Q: The target is the ribonuclease P protein component from the Terrabacteria group: MKKKYRIKKYSEIDAVYRKRDAKNDSYFAVYQANDPEAKNFRFAMSIGTKYGNAVQRNLIKRRVRMIVSDLQDQFIINKLFLIVIRPKAKQLDYQEIKSKLTLLLKKSKLMENKNAKTL

The starting binder is a nanobody, numbered sequentially along its chain: QVQLVESGGALVQPGGSLRLSCAASGFTSGFSIMRWYRQAPGKEREWVAGIITRSGSTSYEDSVEGRFTISRDDARNTVYLQMNSLKPEDTAVYYCTKEVFDLERQTQDTYWGQGTQVTVSS

Co-folded model of the target and the binder:
């Protein structure tokens, strides 16, 4: 991921948790906060040791980064979000991860609704 | 090697008090949140209380607010849960967690202790 999409300060993670407004399914949770002075969206991931070993955790983190990168032009720029990866997500293949995570990101109001415009 | 060790769980009568401890060792400095969770037999694990290390900001689940107090001793890297006015429904295994954010990795990792049993029964 390019440096501009990275969390830069610990206080920014604190702000995400202070809202306590997550959108969830069995596999992921998405927390978000407003980032009014930002020029780009920014995000991080949270994963617990119960998910699996380091190789397994690194694999899912890499897949999630790839999905966020693929969607990058659709995110609202004044947002900061945290993707929580739950142990059950280990069961999913890449396309299932992408489908479920994209839905949660939309539910979290993190993405622009371009589909409302029709000509 | 990172480690979280809970202690202080016991059998106590309704209305009694108990203080749980969670000692953290082997963690590097940086952002962290320490939390207590509990899990009663046959139930889902639930969040109880949390403290943010930098600010000292605390938060509580509604059913324990006013009865439980989370606190931290920075010198000992230890978090406490003071539990007052205990009720039978507080019976559970209590787990300590530490969530640590790594700026380089852009990942928050969550570590769990082994748990300590609290039983509230006459």
């Amino acid at each position: 991921m390019k440096k501009k999409y990275r969390i830069k300060k610990y206080s920014e993670i604190d702000a995400v948790y202070r809202k306590r407004d997550a959108k969830n399914d069995s596999y992921f949770a998405v927390y978000q906060a407003n980032d009014p002075e930002a020029k780009n969206f920014r995000f991080a991931m949270s994963i617990g040791t119960k998910y699996g070993n380091a190789v397994q955790r690194n694999l899912i983190k890499r897949r999630v980064r790839m999905i966020v990168s693929d969607l990058q032009d659709q995110f609202i720029i004044n947002k900061l979000f945290l993707i929580v990866i739950r142990p059950k997500a280990k069961q999913l293949d890449y396309q299932e991860i992408k489908s479920k995570l994209t839905l949660l990101l939309k539910k979290s109001k993190l993405m622009e609704n371009k589909n409302a415009k029709t000509l | 090697q990172v480690q979280l060790v809970e202690s202080g769980g016991a059998l106590v009568q309704p209305g009694g008090s108990l203080r749980l401890s969670c000692a953290a060792s082997g963690f590097t400095s940086g952002f962290s949140i320490m939390r207590w969770y509990r899990q009663a037999p046959g139930k889902e694990r639930e969040w109880v209380a949390g403290i943010i290390t930098r600010s000292g900001s605390t938060s509580y689940e509604d059913s324990v607010e006013g009865r439980f107090t989370i606190s931290r001793d920075d010198a000992r890297n230890t978090v406490y849960l003071q539990m007052n006015s205990l009720k039978p429904e507080d019976t559970a295994v209590y787990y300590c967690t530490k969530e640590v954010f790594d700026l380089e990795r852009q990942t928050q990792d969550t570590y769990w202790g082994q748990g300590t049993q609290v039983t509230v029964s006459s």

A: All structures and binding effects here are computed predictions, not experimental findings.

Q: The first variant changes binder Arg54 to Leu in CDR2 and Glu104 to Gln in CDR3. Arg54 grazes target Tyr10, and Glu104 has a backbone hydrogen bond to target Arg6. Does this variant hold on more tightly?

A: Yes, far more tightly in the prediction, and it becomes the template for further substitutions. Leu54 rests against target Tyr10, Ser11 and Asp14, binder Ile52 gains target Arg18, and Gln104 has no lasting contact. Leucine probably fits this helix surface better, though neither substitution can be credited alone.

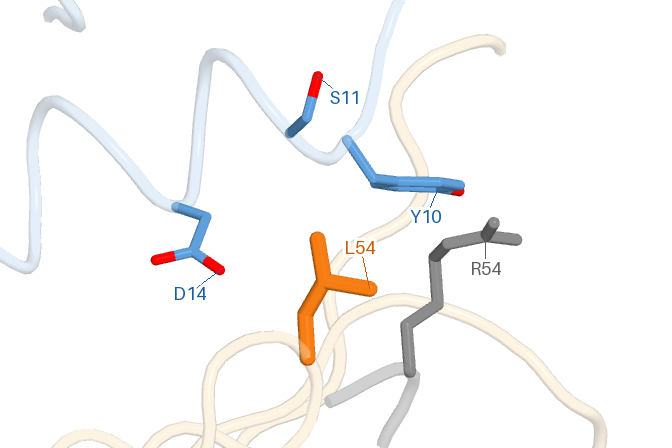
Binder Arg54 to Leu, with the old side chain gray, the new one orange, and target Tyr10, Ser11 and Asp14 blue. Throughout, dashed lines are the polar contacts of just the one model drawn; the discussion ignores those that don't recur across predictions.

Q: Binder Gly30, in CDR1, only brushes target Tyr10. What does Gly30 to Arg do to the strength of the complex?

A: It is predicted to weaken it greatly, so the template stays. Arg30 finds no steady partner and the binder shifts, with its Arg45 near target Lys50 and its Arg105 near target Lys61. Repulsion between these positive charges may contribute.

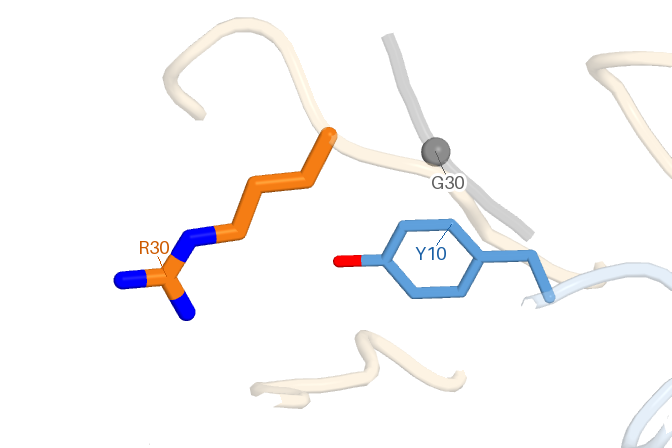
Binder Gly30 to Arg, beside target Tyr10.

Q: Binder Phe31, also in CDR1, lies against target Tyr10, Ile13, Asp14 and Tyr17. Does Phe31 to Asn make the binder less effective?

A: Yes, predicted binding is far poorer, and Phe31 stays. The variant has no reliable placement on the target. A small polar amide presumably cannot replace a ring covering this largely hydrophobic helix face.

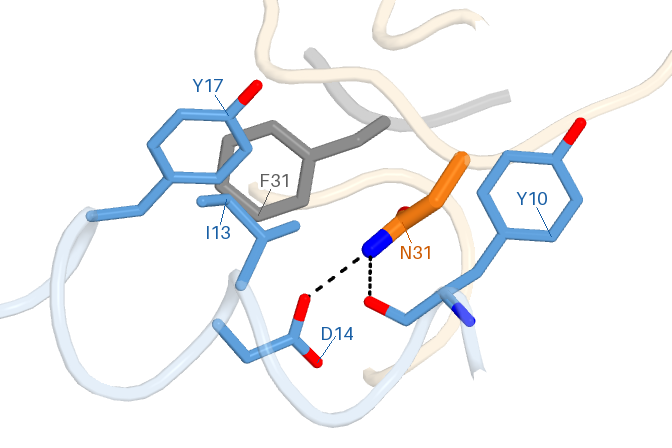
Binder Phe31 to Asn, with target Tyr10, Ile13, Asp14 and Tyr17.

Q: Binder Arg105, in CDR3, sits near target Arg57 and has a backbone hydrogen bond to target Lys61. True or false: with Arg105 to Ser, the binder no longer binds as well as the template.

A: False; it is predicted to bind better and becomes the template. Ser105 keeps the backbone bond, and removing the charge probably eases repulsion. Among other adjustments, binder Thr58 gains a backbone hydrogen bond to target Arg20, while binder Asp109 loses its bond to target Thr49.

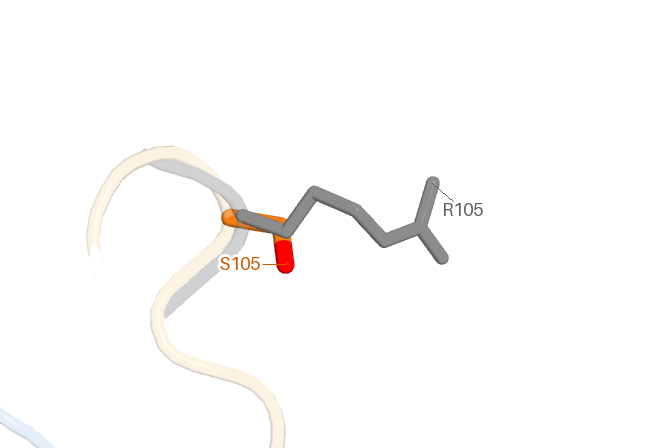
A close-up of binder Arg105 to Ser.

Q: Binder Phe31 still covers target Tyr10, Ile13, Asp14 and Tyr17. True or false: relative to this template, Phe31 to Leu would favor binding.

A: False; it is expected to disfavor binding strongly and is not kept. Leu31 reaches only target Tyr10, suggesting that hydrophobicity is not enough without the breadth of the ring.

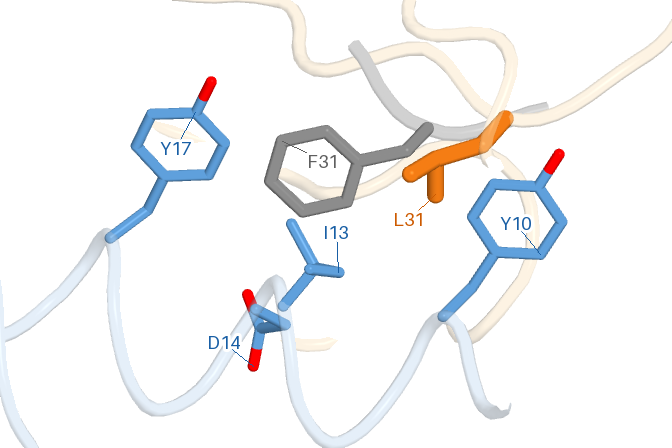
Binder Phe31 to Leu, facing target Tyr10, Ile13, Asp14 and Tyr17.

Q: In the template carrying Ser105, binder Gly30 has no stable target contact. Does the Gly30 to Arg variant hold on more tightly here?

A: Seemingly yes; its modelled grip improves, and it becomes the template. Arg30 now lies against target Tyr10. The template in which this substitution fares badly differs only in having Arg105, so the effect depends on context. Perhaps the extra positive charge is tolerated once that arginine is gone.

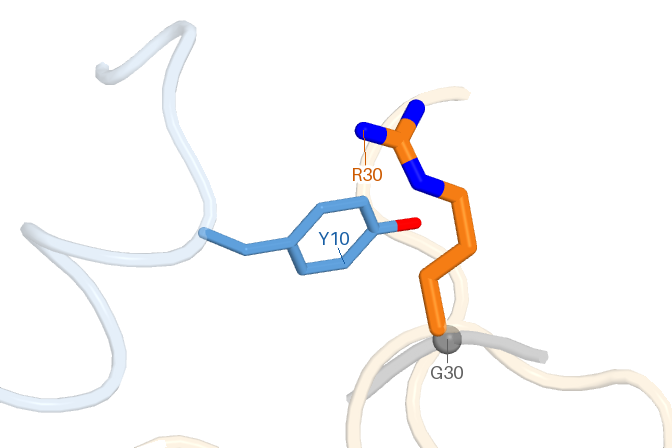
Binder Gly30 to Arg, shown with target Tyr10.

Q: With Arg30 beside it, binder Phe31 still touches target Tyr10, Ile13, Asp14 and Tyr17. What does Phe31 to Leu now do to the strength of the complex?

A: It greatly weakens the predicted complex, so Phe31 remains. Leu31 again touches only target Tyr10, and this time the binder moves. The neighboring arginine apparently cannot make up for the missing ring.

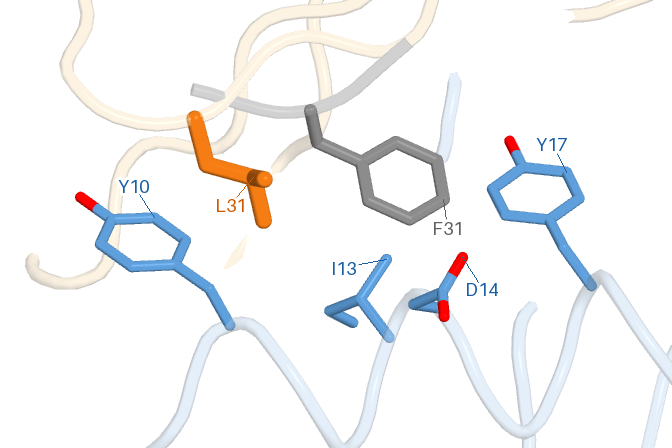
Binder Phe31 to Leu, alongside target Tyr10, Ile13, Asp14 and Tyr17.

Q: Binder Thr58, in CDR2, makes a backbone hydrogen bond to target Arg20. Does Thr58 to Arg render the binder less effective?

A: No; it is predicted to be about equally effective, and the template keeps Thr58. Arg58 only skims target Arg20, and the bond is gone, which suggests that this contact contributes little.

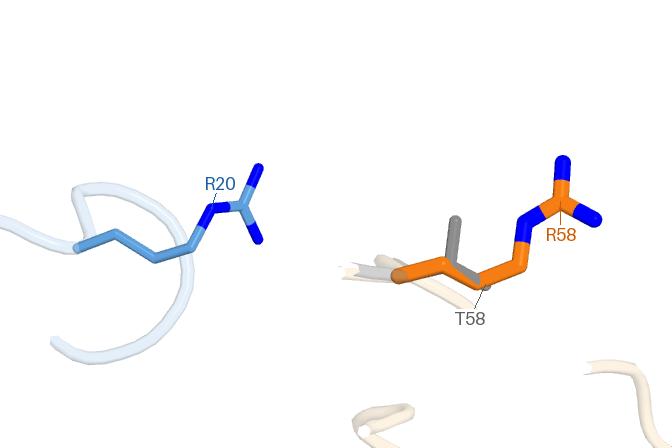
Binder Thr58 to Arg, near target Arg20.

Q: Another variant pairs binder Phe31 to Leu with Phe101 to Met. Phe31 covers the target helix from Tyr10 to Tyr17, while Phe101, in CDR3, touches target Ile13 and Ser46. True or false: this variant no longer binds as well as the template.

A: True; computed binding is much worse, and neither substitution is kept. No dependable bound arrangement emerges. Leu31 is damaging by itself, so the effect of Met101 remains unknown.

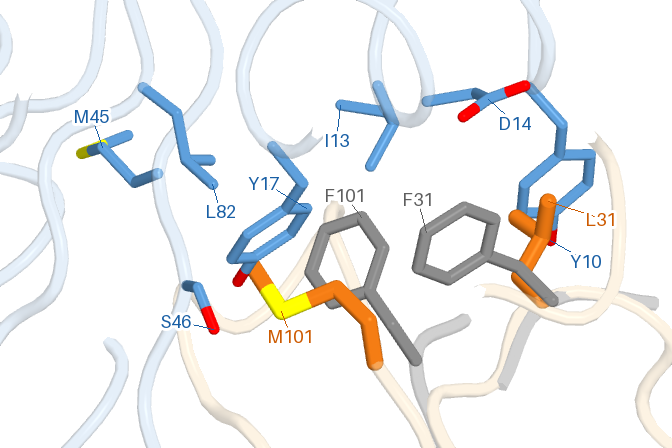
Binder Phe31 to Leu and Phe101 to Met, laid onto the template's pose, with target residues including Tyr10, Ile13, Tyr17 and Ser46.

Q: In CDR3, binder Ser105 has a backbone bond to target Lys61, and binder Gln108 pairs backbone to backbone with target Ile47 and Thr49. True or false: Ser105 to Arg together with Gln108 to Met would favor binding.

A: False; the pair strongly disfavors predicted binding and is dropped. The binder shifts, with Met108 touching target Tyr17 and Ser46 and pairing with the backbone of target Met45 and Ile47. Arg105 puts a positive charge near target Lys61. Both repulsion and the altered pairing may contribute.

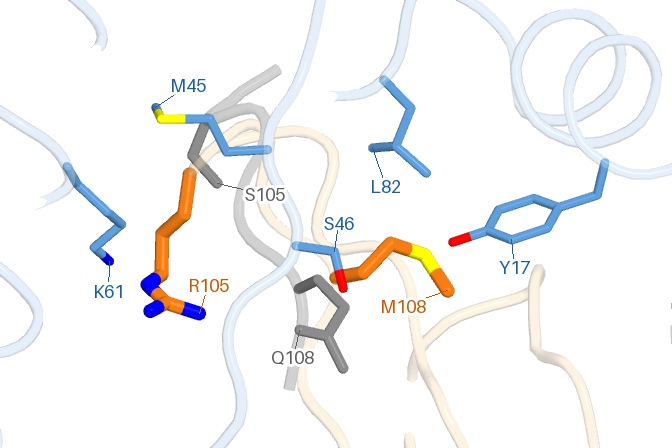
Binder Ser105 to Arg and Gln108 to Met, with the template laid onto the new pose, near target Tyr17, Met45, Ser46 and Lys61.

Q: Binder Phe101 rests on target Ile13 and Ser46, while binder Thr107, also in CDR3, lightly meets target Ile47 and Thr49. Does a variant with Phe101 to Leu and Thr107 to Arg hold on more tightly?

A: Seemingly not; its predicted grip loosens sharply, and the template stands. The variant cannot be placed with confidence. Losing the ring or adding charge near a basic surface could be responsible, but the two cannot be separated here.

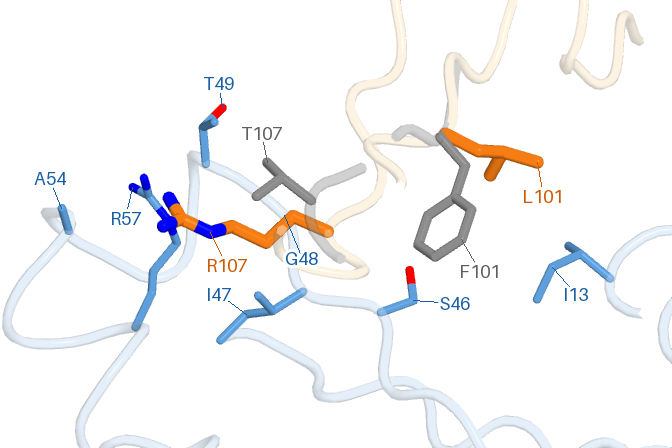
Binder Phe101 to Leu and Thr107 to Arg, laid onto the template's pose, with target residues including Ile13, Ser46, Ile47, Thr49 and Arg57.

Q: Binder Arg30 leans on target Tyr10. What does Arg30 to Trp do to the strength of the complex?

A: It weakens the modelled complex considerably, so Arg30 stays. Trp30 still touches target Tyr10, and binder Leu54 regains target Ser11. However, binder Phe31 loses target Tyr17, and binder Asp109 no longer rests against target Thr49. The rigid, bulky ring may disturb the fit elsewhere.

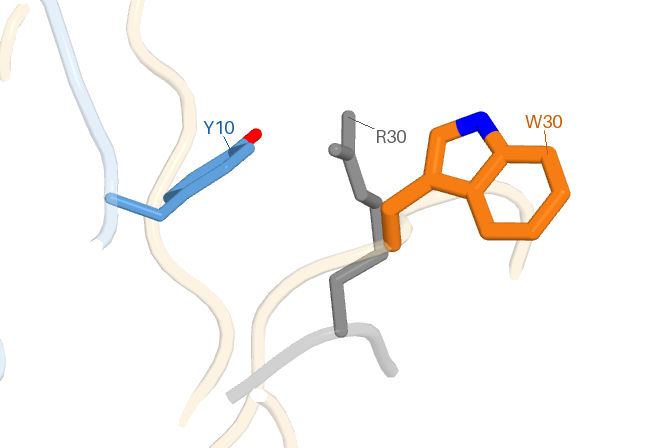
Binder Arg30 to Trp, beside target Tyr10.

Q: Binder Gln108 bonds to target Ile47 and Thr49 through its backbone. Does Gln108 to Leu make the binder less effective?

A: Yes, far less effective by prediction, and it is not adopted. Leu108 contacts target Tyr17, Ser46 and Leu82, and its backbone partners become target Met45 and Ile47. As the binder moves, its Arg30 loses target Tyr10, and its Phe31 and Ile52 lose target Tyr17. The local packing seems to come at the expense of the wider interface.

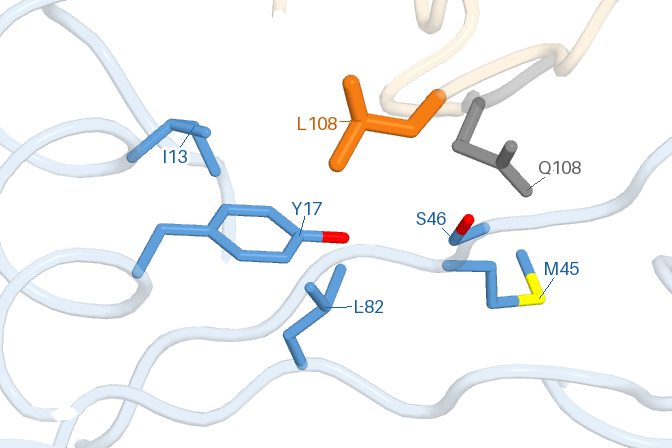
Binder Gln108 to Leu, with the template laid onto the new pose, among target Ile13, Tyr17, Met45, Ser46 and Leu82.

Q: Binder Ser57, in CDR2, touches target Arg18. True or false: with Ser57 to Ala, the binder no longer binds as well as the template.

A: False; it is expected to bind about as well, though the template retains Ser57. Ala57 keeps the contact with target Arg18, and binder Gln108 adds one with target Gly48. The serine hydroxyl appears dispensable.

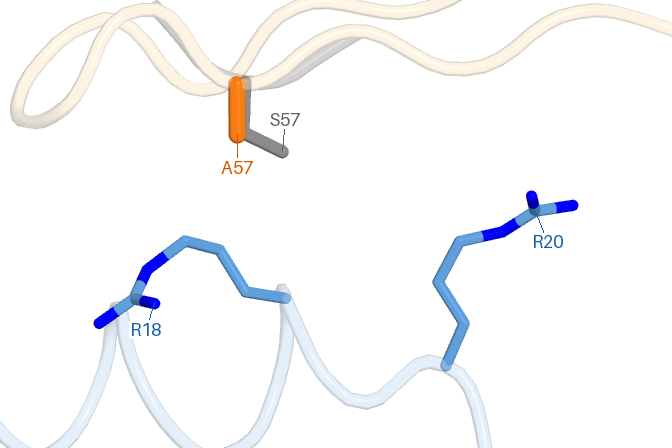
Binder Ser57 to Ala, with target Arg18 and Arg20.

Q: True or false: binder Gln108 to Trp, at the position paired with target Ile47 and Thr49, would favor binding relative to the template.

A: False; it is predicted to disfavor binding heavily, and Gln108 stays. No trustworthy pose is available to supply contacts, but tryptophan may be too large to sit beside the target strand.

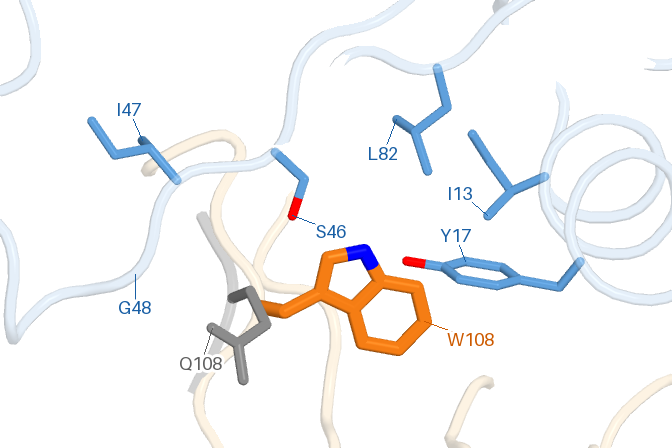
Binder Gln108 to Trp, laid onto the template's pose, with target residues including Tyr17, Ser46, Ile47 and Leu82.

Q: What about binder Gln108 to Met alone, starting from the same pairing with target Ile47 and Thr49? Does that variant hold on more tightly?

A: Seemingly not; its computed grip is far looser, and the template is unchanged. Met108 again meets target Tyr17 and Ser46 and pairs with target Met45 and Ile47. In the shifted pose, binder Leu103 loses its backbone bond to target Tyr10 and its contact with target Ile13. Methionine thus seems enough to displace the loop, even without Arg105.

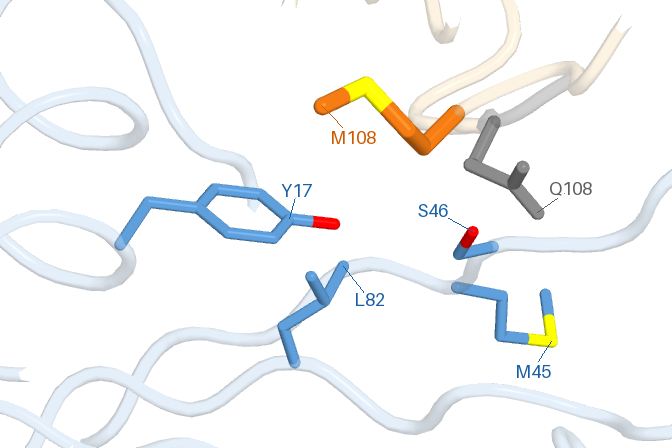
Binder Gln108 to Met, with the template laid onto the new pose, near target Tyr17, Met45, Ser46 and Leu82.

Q: Binder Leu103, in CDR3, nestles against target Ile7, Lys8, Lys9, Tyr10 and Ile13, with a backbone bond to Tyr10. Binder Gln108 pairs with target Ile47 and Thr49. What do Leu103 to Phe and Gln108 to Asn together do to the strength of the complex?

A: They are predicted to weaken it greatly, and neither is retained. Phe103 loses target Ile13, and its backbone bond moves to target Arg6. Asn108 hydrogen-bonds to target Tyr17 and pairs with target Met45 and Ile47, while binder Phe31 and Ile52 both lose that tyrosine. The changed pose probably matters, but cannot be assigned to either substitution.

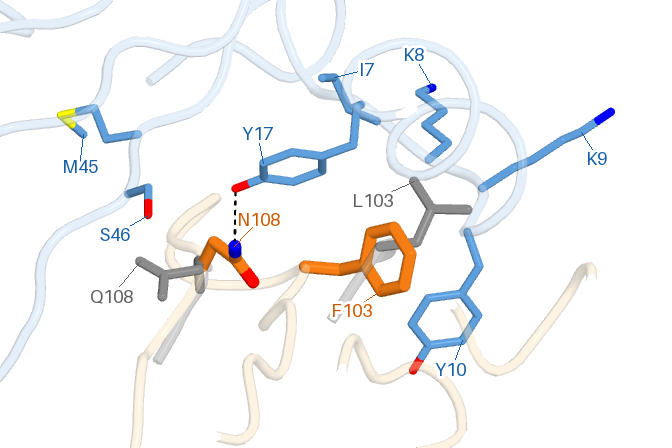
Binder Leu103 to Phe and Gln108 to Asn, with the template laid onto the new pose, near target Ile7 through Tyr10, Tyr17, Met45 and Ser46.

Q: Binder Ser55, in CDR2, hydrogen-bonds to target Asp14. Does Ser55 to Thr render the binder less effective?

A: Yes, predicted binding is much poorer, so Ser55 stays. Thr55 keeps the hydrogen bond and also presses against target Asp14. These contacts do not explain the loss.

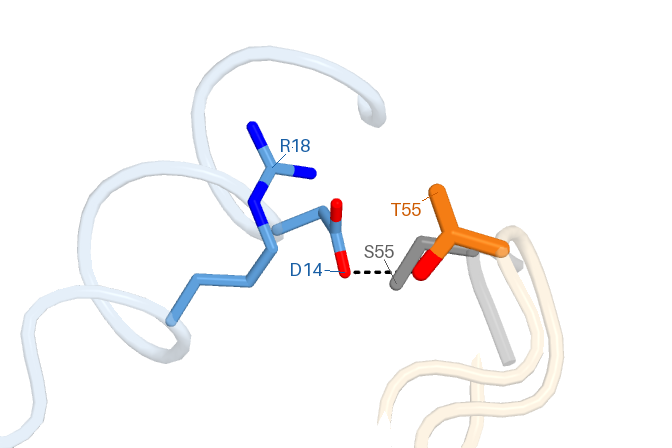
Binder Ser55 to Thr, with target Asp14 and Arg18.

Q: Which design ranks best overall?

A: The one carrying Gly30 to Arg, Arg54 to Leu, Glu104 to Gln and Arg105 to Ser. It is predicted to bind far better than the starting nanobody, with a confidently modelled interface.

Its sequence is: QVQLVESGGALVQPGGSLRLSCAASGFTSRFSIMRWYRQAPGKEREWVAGIITLSGSTSYEDSVEGRFTISRDDARNTVYLQMNSLKPEDTAVYYCTKEVFDLQSQTQDTYWGQGTQVTVSS

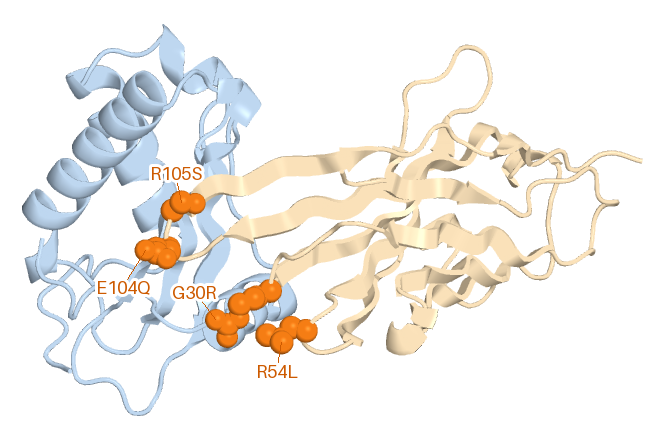
The whole final complex, with the target pale blue, the binder pale orange, and side chains that differ from the start as orange spheres.

Q: What does this target want from a binder?

A: The predictions favor broad coverage of the target helix bearing Tyr10, Ile13, Asp14 and Tyr17. Binder position 31 does best with the phenylalanine ring, which neither leucine nor asparagine replaces. Binder Ile33, Ile52 and Leu54 add hydrophobic packing around it. Serine is preferred to threonine at binder position 55, and arginine to glycine or tryptophan at 30, provided 105 is serine. Positions 57 and 58 tolerate the substitutions tried.

In CDR3, the favored design sets hydrophobic Phe101 and Leu103 against target Ile13, although neither is varied alone. Binder Gln106 and Gln108 pair with the target backbone at Ile47, and Gln108 also at Thr49. Glutamine outranks every alternative tried at 108, and small, uncharged serine suits 105, near target Arg57 and Lys61.

The predictions argue against a positive charge at binder position 105, a smaller side chain at 31, and hydrophobic replacements at 108, which can gain local contacts while shifting the rest of the interface.